Minibinder variants against thiosulfate sulfurtransferase GlpE

The target is GlpE, a thiosulfate sulfurtransferase from Rhodobacterales. The site spans helices and loops, where several arginines lie among nonpolar side chains.

Target sequence: MTRQRNFPTRRMVLFGGAAALATGVYWWRATPPHYGGAKLTVTQAHEAAAQGDVVLVDIRTPREWMATGVPSGAHPIDMRRDDFLTALAQVAGADKTRPIAVICARGVRSARLSRALTEAGFSNIVDVPEGMLGSAAGPGWLKTGLPVTQVEGGSG

Starting minibinder, 64 residues: EPDPFTEEEIQWAIQWGDPDMERWILREGSPESRRRYRRLKRRRYRRYGPPTEEAIREYFARLA

Predicted complex (target, then binder):
């Protein structure tokens, strides 16, 4: 099926030839899908959420929340919910100009959802492409050492 | 022992080609969950192909 990744990409960092041969190949950083709107680093997202400048939403699954906690100050809302927009409005209000930052594991879901929300008329959607676990955009929330809050599974 | 991943989670990951959920299943799933995921994915993708970018975009548009 998927035996080859596109190597090297302009955004992939080689581990320095010889160092990447045996031991380094286990540490891949996927490039998040394209999102043409605003982006924040995890540090910027943490500060902006703490200051009330964005509504930070963790769109992962409850299993993922239980495993890592959620970003401190984030609202956990599983994007798969049939009532996702209703849940989003409960934390961000009905104003589609309200800054909303979305974060997932490695920037794949959040980039795709950010695009969809923007196309649906939200004017201030911010992606956090580093995610919780890191991506080509950066080390991610957990490796950067930013605080998390524990949640019960299925906070809905 | 209970399978740590539900059928719904496995099918969702296969249907939408979600690399985050795939990585989660393959790294944290039981050996049984990992074998099941790979078998179901291979069968579905062989018969229907992986999800198209159009199908993925339509799914996300429906969420929004």
């Amino acid at each position: 099926m998927t035996r080859q990744r596109n190597f090297p990409t302009r955004r992939m960092v080689l581990f320095g030839g010889a160092a990447a041969l045996a031991t380094g190949v286990y540490w891949w950083r996927a490039t998040p899908p394209h999102y043409g709107g605003a982006k924040l680093t995890v540090t910027q997202a943490h500060e902006a959420a703490a200051q009330g400048d964005v509504v930070l939403v963790d769109i992962r699954t409850p299993r993922e929340w239980m495993a890592t906690g959620v970003p401190s100050g984030a609202h956990p809302i599983d994007m798969r919910r049939d009532d996702f927009l209703t849940a989003l409005a409960q934390v961000a209000g009905a104003d589609k100009t309200r800054p909303i930052a979305v974060i997932c594991a490695r920037g794949v879901r959040s980039a795709r959802l950010s695009r969809a929300l923007t196309e649906a008329g939200f004017s201030n959607i911010v992606d956090v492409p580093e995610g919780m676990l890191g991506s080509a955009a950066g080390p991610g929330w957990l490796k950067t050492g930013l605080p998390v809050t524990q949640v019960e599974g299925g906070s809905g | 022992e209970p399978d740590p991943f539900t059928e719904e989670e496995i099918q969702w990951a296969i249907q939408w080609g979600d690399p985050d959920m795939e990585r989660w299943i393959l790294r944290e799933g039981s050996p049984e969950s990992r074998r099941r995921y790979r078998r179901l994915k291979r069968r579905r993708y062989r018969r229907y192909g992986p999800p198209t970018e159009e199908a993925i975009r339509e799914y996300f548009a429906r969420l929004a």

All structures and binding effects described here are computed rather than measured. Each step mutates the working design, the best variant so far, and is compared with it.

The first step is Pro4Glu, in the binder's opening loop, where proline makes a backbone hydrogen bond to target Arg63. The mutation is predicted to make the design bind far better, and it is carried forward. Glu4 keeps the bond, while binder Glu53 gains a salt bridge to target Arg112 and binder Arg57 settles against target Arg115. A more flexible, acidic loop may suit this basic surface, though the unchanged local contact does not explain so large a gain.

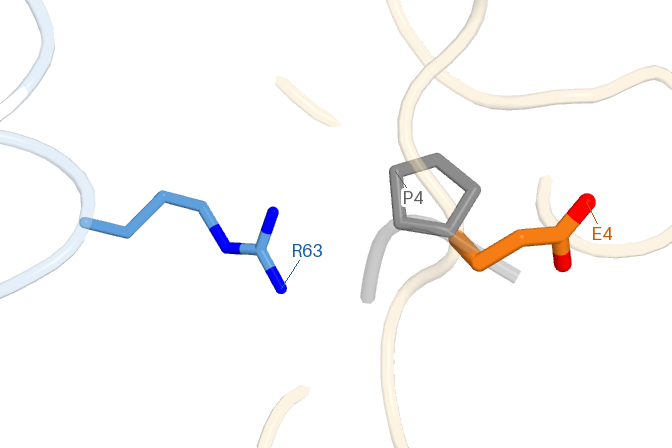
Pro4Glu beside target Arg63, with the old side chain gray, the new one orange and target residues blue. Only one of the repeated predictions is pictured each time, with dashes for its possible hydrogen bonds; the description keeps to bonds found in a majority of the models.

Arg23Glu and Phe60Leu come together. In binder helix 2, Arg23 lies near the like charge of target Arg106; in helix 4, Phe60 rests against target Met79, Arg109, Arg112 and Leu113. Judged against the working design, the pair confers greatly diminished predicted binding. Glu23 forms a salt bridge with Arg106, but Leu60 trades Arg109 and Leu113 for target Ala116, and binder Leu63 loses its packing. Losing the ring probably outweighs the better charge pairing.

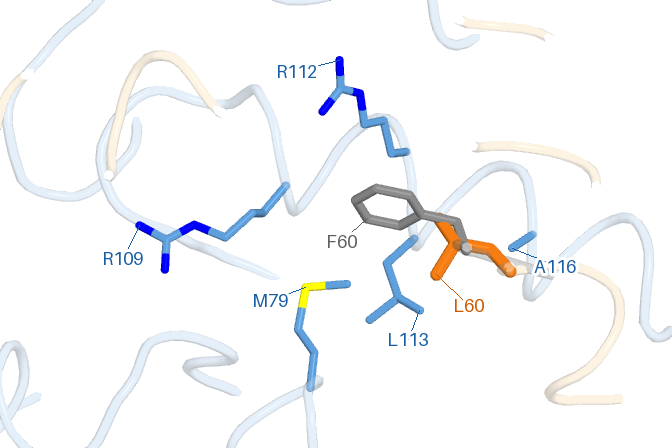
Phe60Leu with target Met79, Arg109, Arg112, Leu113 and Ala116.

Trp16Gln changes a helix 1 residue that lies against target Val108 and Arg109. The expected effect on affinity is strongly detrimental. Gln16 makes a backbone hydrogen bond to target Arg112, but Arg109 loses its salt bridge with binder Asp20 and its packing with binder Phe60. The broad indole may help organize this patch.

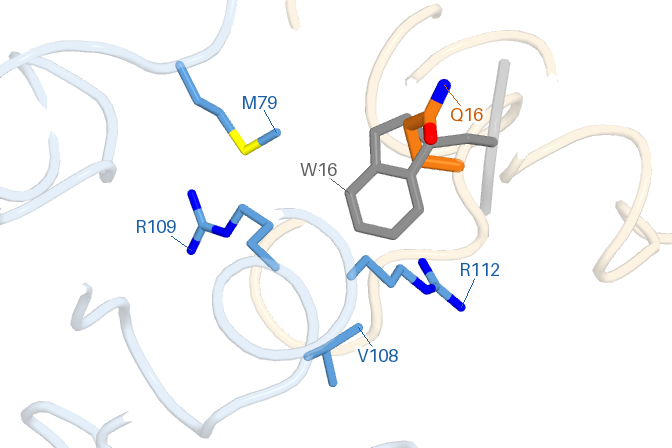
Trp16Gln with target Met79, Val108, Arg109 and Arg112.

Phe60Tyr adds a hydroxyl to the binder ring that meets target Met79, Arg109, Arg112 and Leu113. The computed verdict is much worsened binding. No reliable bound arrangement emerges, so contacts cannot explain why tyrosine fares poorly in this background.

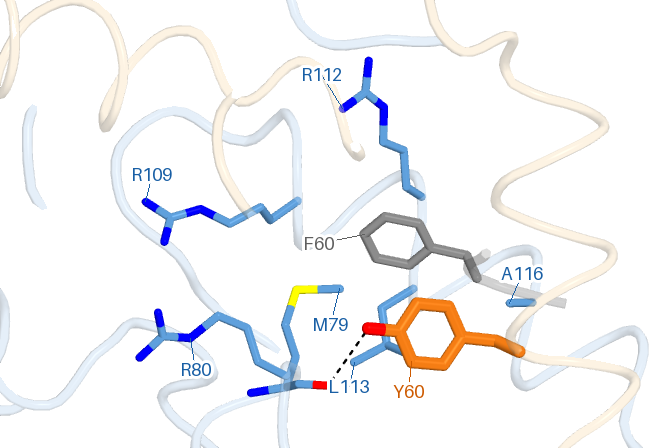
Phe60Tyr with target Met79, Arg109, Arg112, Leu113 and their neighbors.

The binder is next altered by Trp24Glu in helix 2, where tryptophan covers target Arg63, Glu64 and Ala67. Its predicted grip loosens. The binder shifts, and Glu24 touches only Arg63. Lost nonpolar surface and an acid placed near target Glu64 are plausible causes.

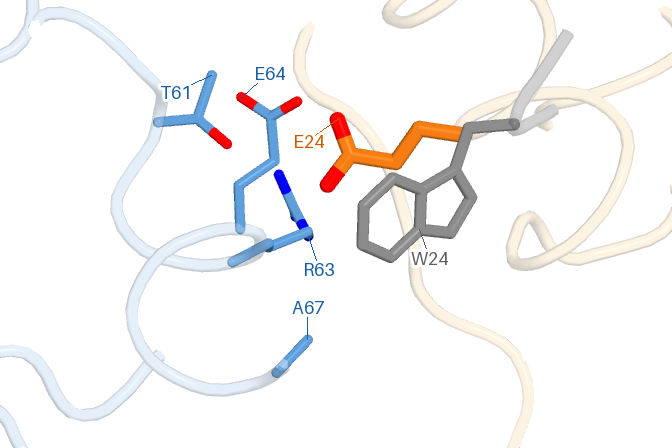
Trp24Glu with target Thr61, Arg63, Glu64 and Ala67.

Trp24Val replaces the same tryptophan with a short, branched side chain. This is predicted to make the design bind worse. Val24 reaches only target Glu64, and binder Leu63 comes away from target Met79 and Leu113. Nonpolar character without reach seems insufficient here.

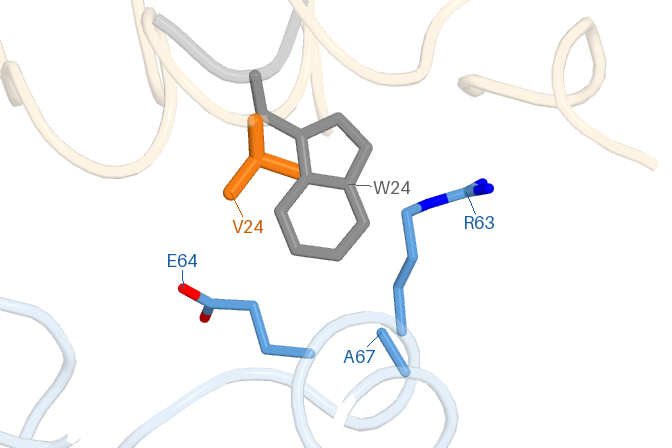
Trp24Val with target Arg63, Glu64 and Ala67.

Phe5Tyr and Leu63Val alter opposite ends of the binder. Loop residue Phe5 leans on target Arg63, and Leu63 in helix 4 on target Met79 and Leu113. Relative to the working design, the pair confers diminished modelled binding. Both new residues keep those partners and Val63 adds target Phe84, while binder Trp24 loses target Arg63. These contacts do not clearly explain the decline or single out either mutation.

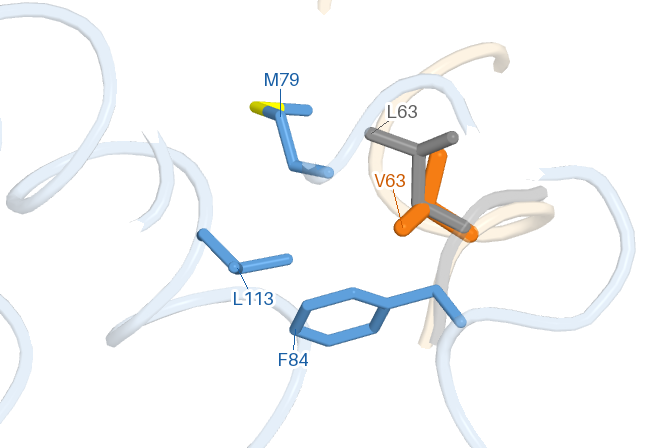
Leu63Val with target Met79, Phe84 and Leu113.

Phe60Leu alone removes the binder's ring from the patch around target Met79 and Leu113. The predicted effect on affinity is severely detrimental. The variant cannot be placed with confidence, which supports the inference that leucine is a poor substitute for an aromatic ring here.

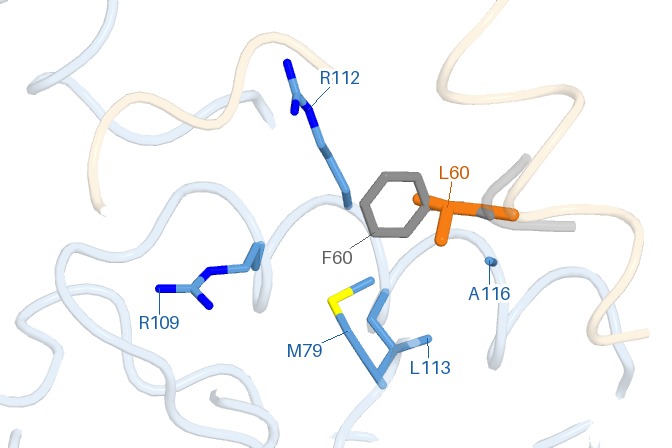
Phe60Leu with target Met79, Arg109, Arg112, Leu113 and Ala116.

Arg23Glu and Phe60Lys reverse the binder's charge near target Arg106 and replace its ring beside target Met79 and Leu113. In the model, binding is greatly worsened. No dependable pose results. Lysine probably suits neither the nonpolar patch nor the arginines flanking it, although its effect is not isolated.

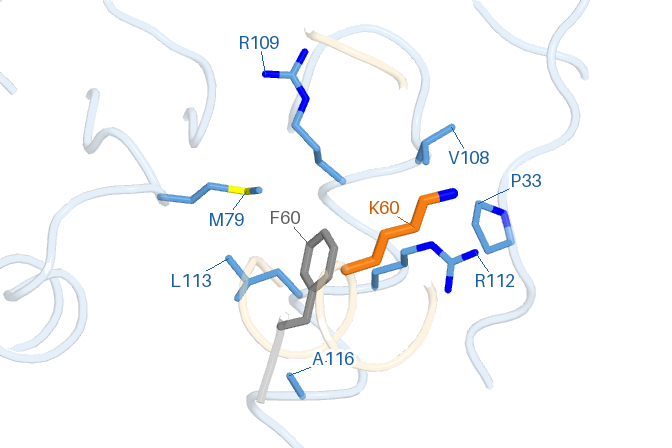
Phe60Lys laid onto the earlier design's pose, near target Met79, Arg109, Arg112 and Leu113.

Another step combines Arg57Ala with Phe60Leu in helix 4. Binder Arg57 lies against target Arg115, despite their like charges, and forms a salt bridge with target Glu119; Phe60 covers the Met79 patch. The binder's expected grip is much loosened, and its placement is uncertain. Phe60Leu alone does the same, so little can be learned about Ala57.

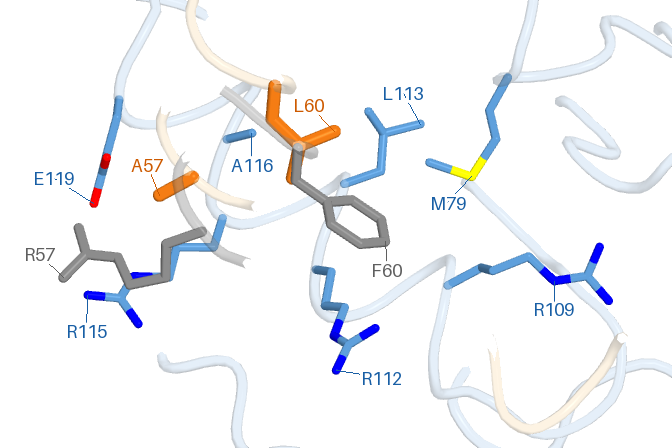
Phe60Leu and Arg57Ala with target Met79, Arg112, Leu113, Arg115 and Glu119.

Leu63Glu puts an acid where the binder's leucine touches target Met79 and Leu113. It is predicted to make the design bind far worse. There is no trustworthy pose to inspect, but pressing a carboxylate against nonpolar side chains would likely be costly.

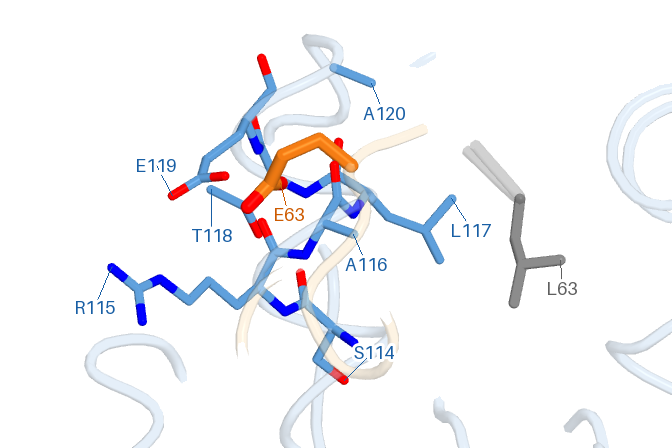
Leu63Glu laid onto the earlier design's pose, with target Ser114 through Ala120.

Glu4Tyr and Trp24Glu change the binder residue with a backbone hydrogen bond to target Arg63 and the one covering target Arg63, Glu64 and Ala67. Against the working design, they confer sharply diminished predicted binding. Tyr4 only grazes Arg63, and Glu24 has no lasting partner. The decline exceeds that of Trp24Glu alone, suggesting that tyrosine adds its own cost.

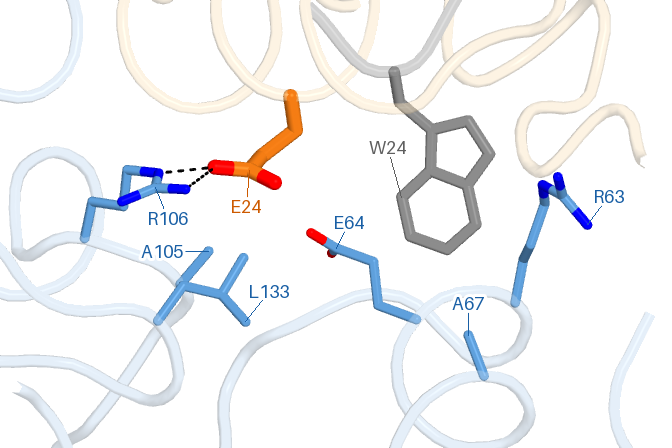
Trp24Glu with target Arg63, Glu64, Ala67 and Arg106.

Trp24Met puts a flexible thioether in place of the indole lying over target Arg63, Glu64 and Ala67. The expected effect on affinity is beneficial, and Met24 joins Glu4 in the working design. It keeps the Arg63 and Glu64 contacts and gives up Ala67. Methionine may offer the reach that valine lacks, without glutamate's charge or tryptophan's rigid bulk.

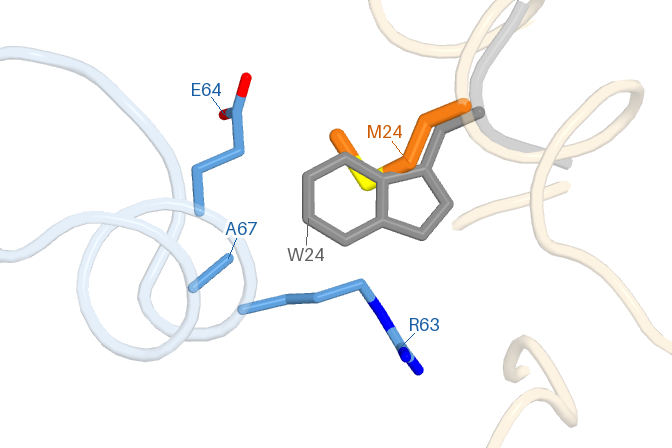
Trp24Met with target Arg63, Glu64 and Ala67.

Met21Leu changes a helix 2 residue resting on target Thr61. The computed verdict is worsened binding. Leu21 retains Thr61 and also touches target Arg109, so the contacts do not account for the loss. A branched side chain may simply fit less comfortably.

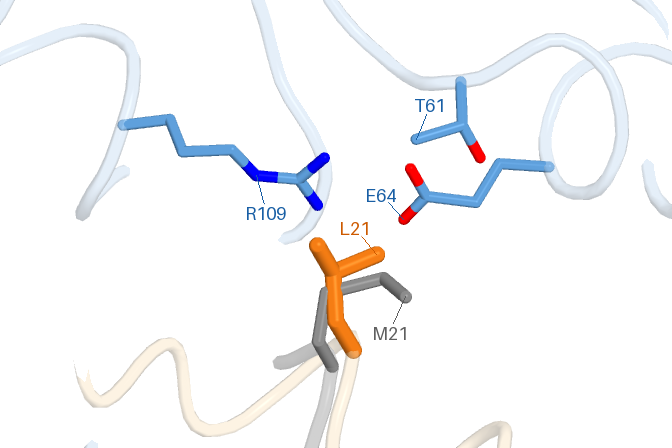
Met21Leu with target Thr61, Glu64 and Arg109.

The binder then takes Asp3Ile and Phe60Tyr together. Loop residue Asp3 has no stable target contact, while Phe60 now touches target Met79, Arg112 and Leu113. The predicted grip tightens, and both mutations are kept. Ile3 lies against target Arg63, and Tyr60 retains the ring's partners. The new loop packing may help, but Ile3 is never tested alone. Since Phe60Tyr fares badly before Ile3 and Met24 are present, its effect appears to depend on context.

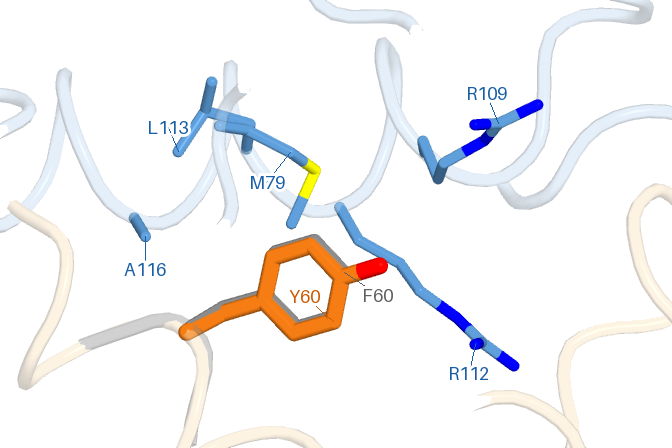
Phe60Tyr with target Met79, Arg109, Arg112, Leu113 and Ala116.

Gly17Ile adds a side chain in the loop between binder helices 1 and 2, where glycine just brushes target Arg112. It is predicted to make the design bind far worse. Ile17 finds no consistent partner, the binder shifts, and its Ile3 and Phe5 both leave target Arg63. The turn may need glycine's small size or backbone freedom.

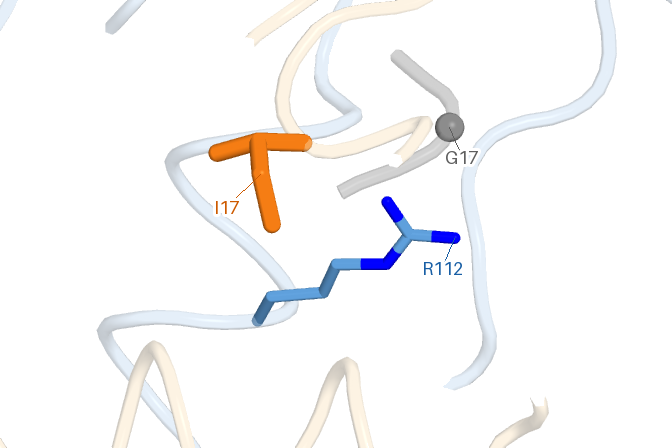
Gly17Ile near target Arg112, with the old binder laid onto the new pose.

Tyr59Glu replaces a helix 4 ring that only skims target Met79 and Arg80. Compared with the working design, it confers greatly diminished modelled binding. Glu59 makes no sustained target contact, and binder Trp12 and Met21 lose their packing against target Arg109. Tyrosine may support neighboring interface residues despite touching little itself.

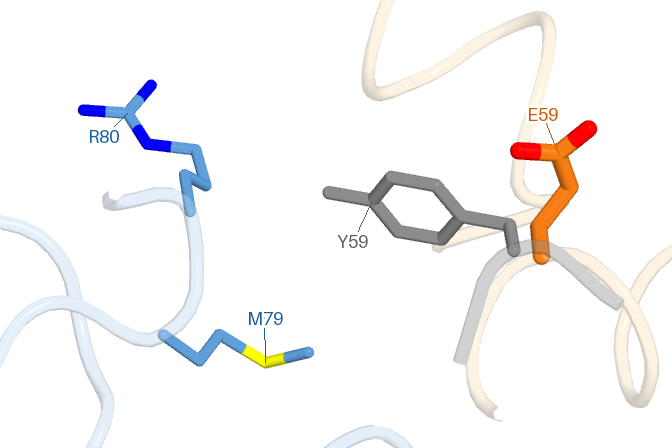
Tyr59Glu with target Met79 and Arg80.

The best design overall carries Asp3Ile, Pro4Glu, Trp24Met and Phe60Tyr. It is predicted to bind far better than the start, with a confidently modelled interface.

Final sequence: EPIEFTEEEIQWAIQWGDPDMERMILREGSPESRRRYRRLKRRRYRRYGPPTEEAIREYYARLA

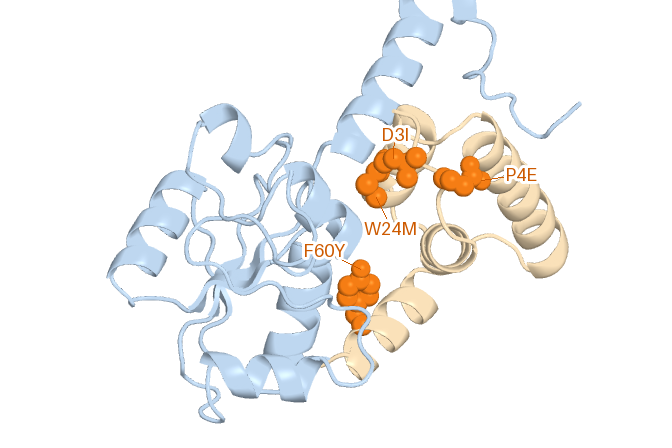
The final complex, with the target pale blue, the binder pale orange and side chains that differ from the start as orange spheres.

The predictions favor an aromatic ring at binder position 60 against target Met79, Arg112 and Leu113: phenylalanine, or tyrosine in the company of Ile3 and Met24. Nonpolar binder residues Ile56, Leu63 and Ala64 extend that surface. Around target Arg63, the favored design has Ile3 and Phe5 for packing, Glu9 for a salt bridge, and glutamate rather than proline at position 4. Binder Asp18 and Glu22 pair with target Arg109 and Arg29, respectively, and flexible methionines are preferred at binder positions 21 and 24.

The predictions also favor keeping binder Trp16, Gly17 and Tyr59, although the last two hardly meet the target. They argue against leucine or lysine at position 60, valine at 24, and glutamate at 24, 59 or 63. Even on this arginine-rich site, an acid is a poor predicted trade for nonpolar packing.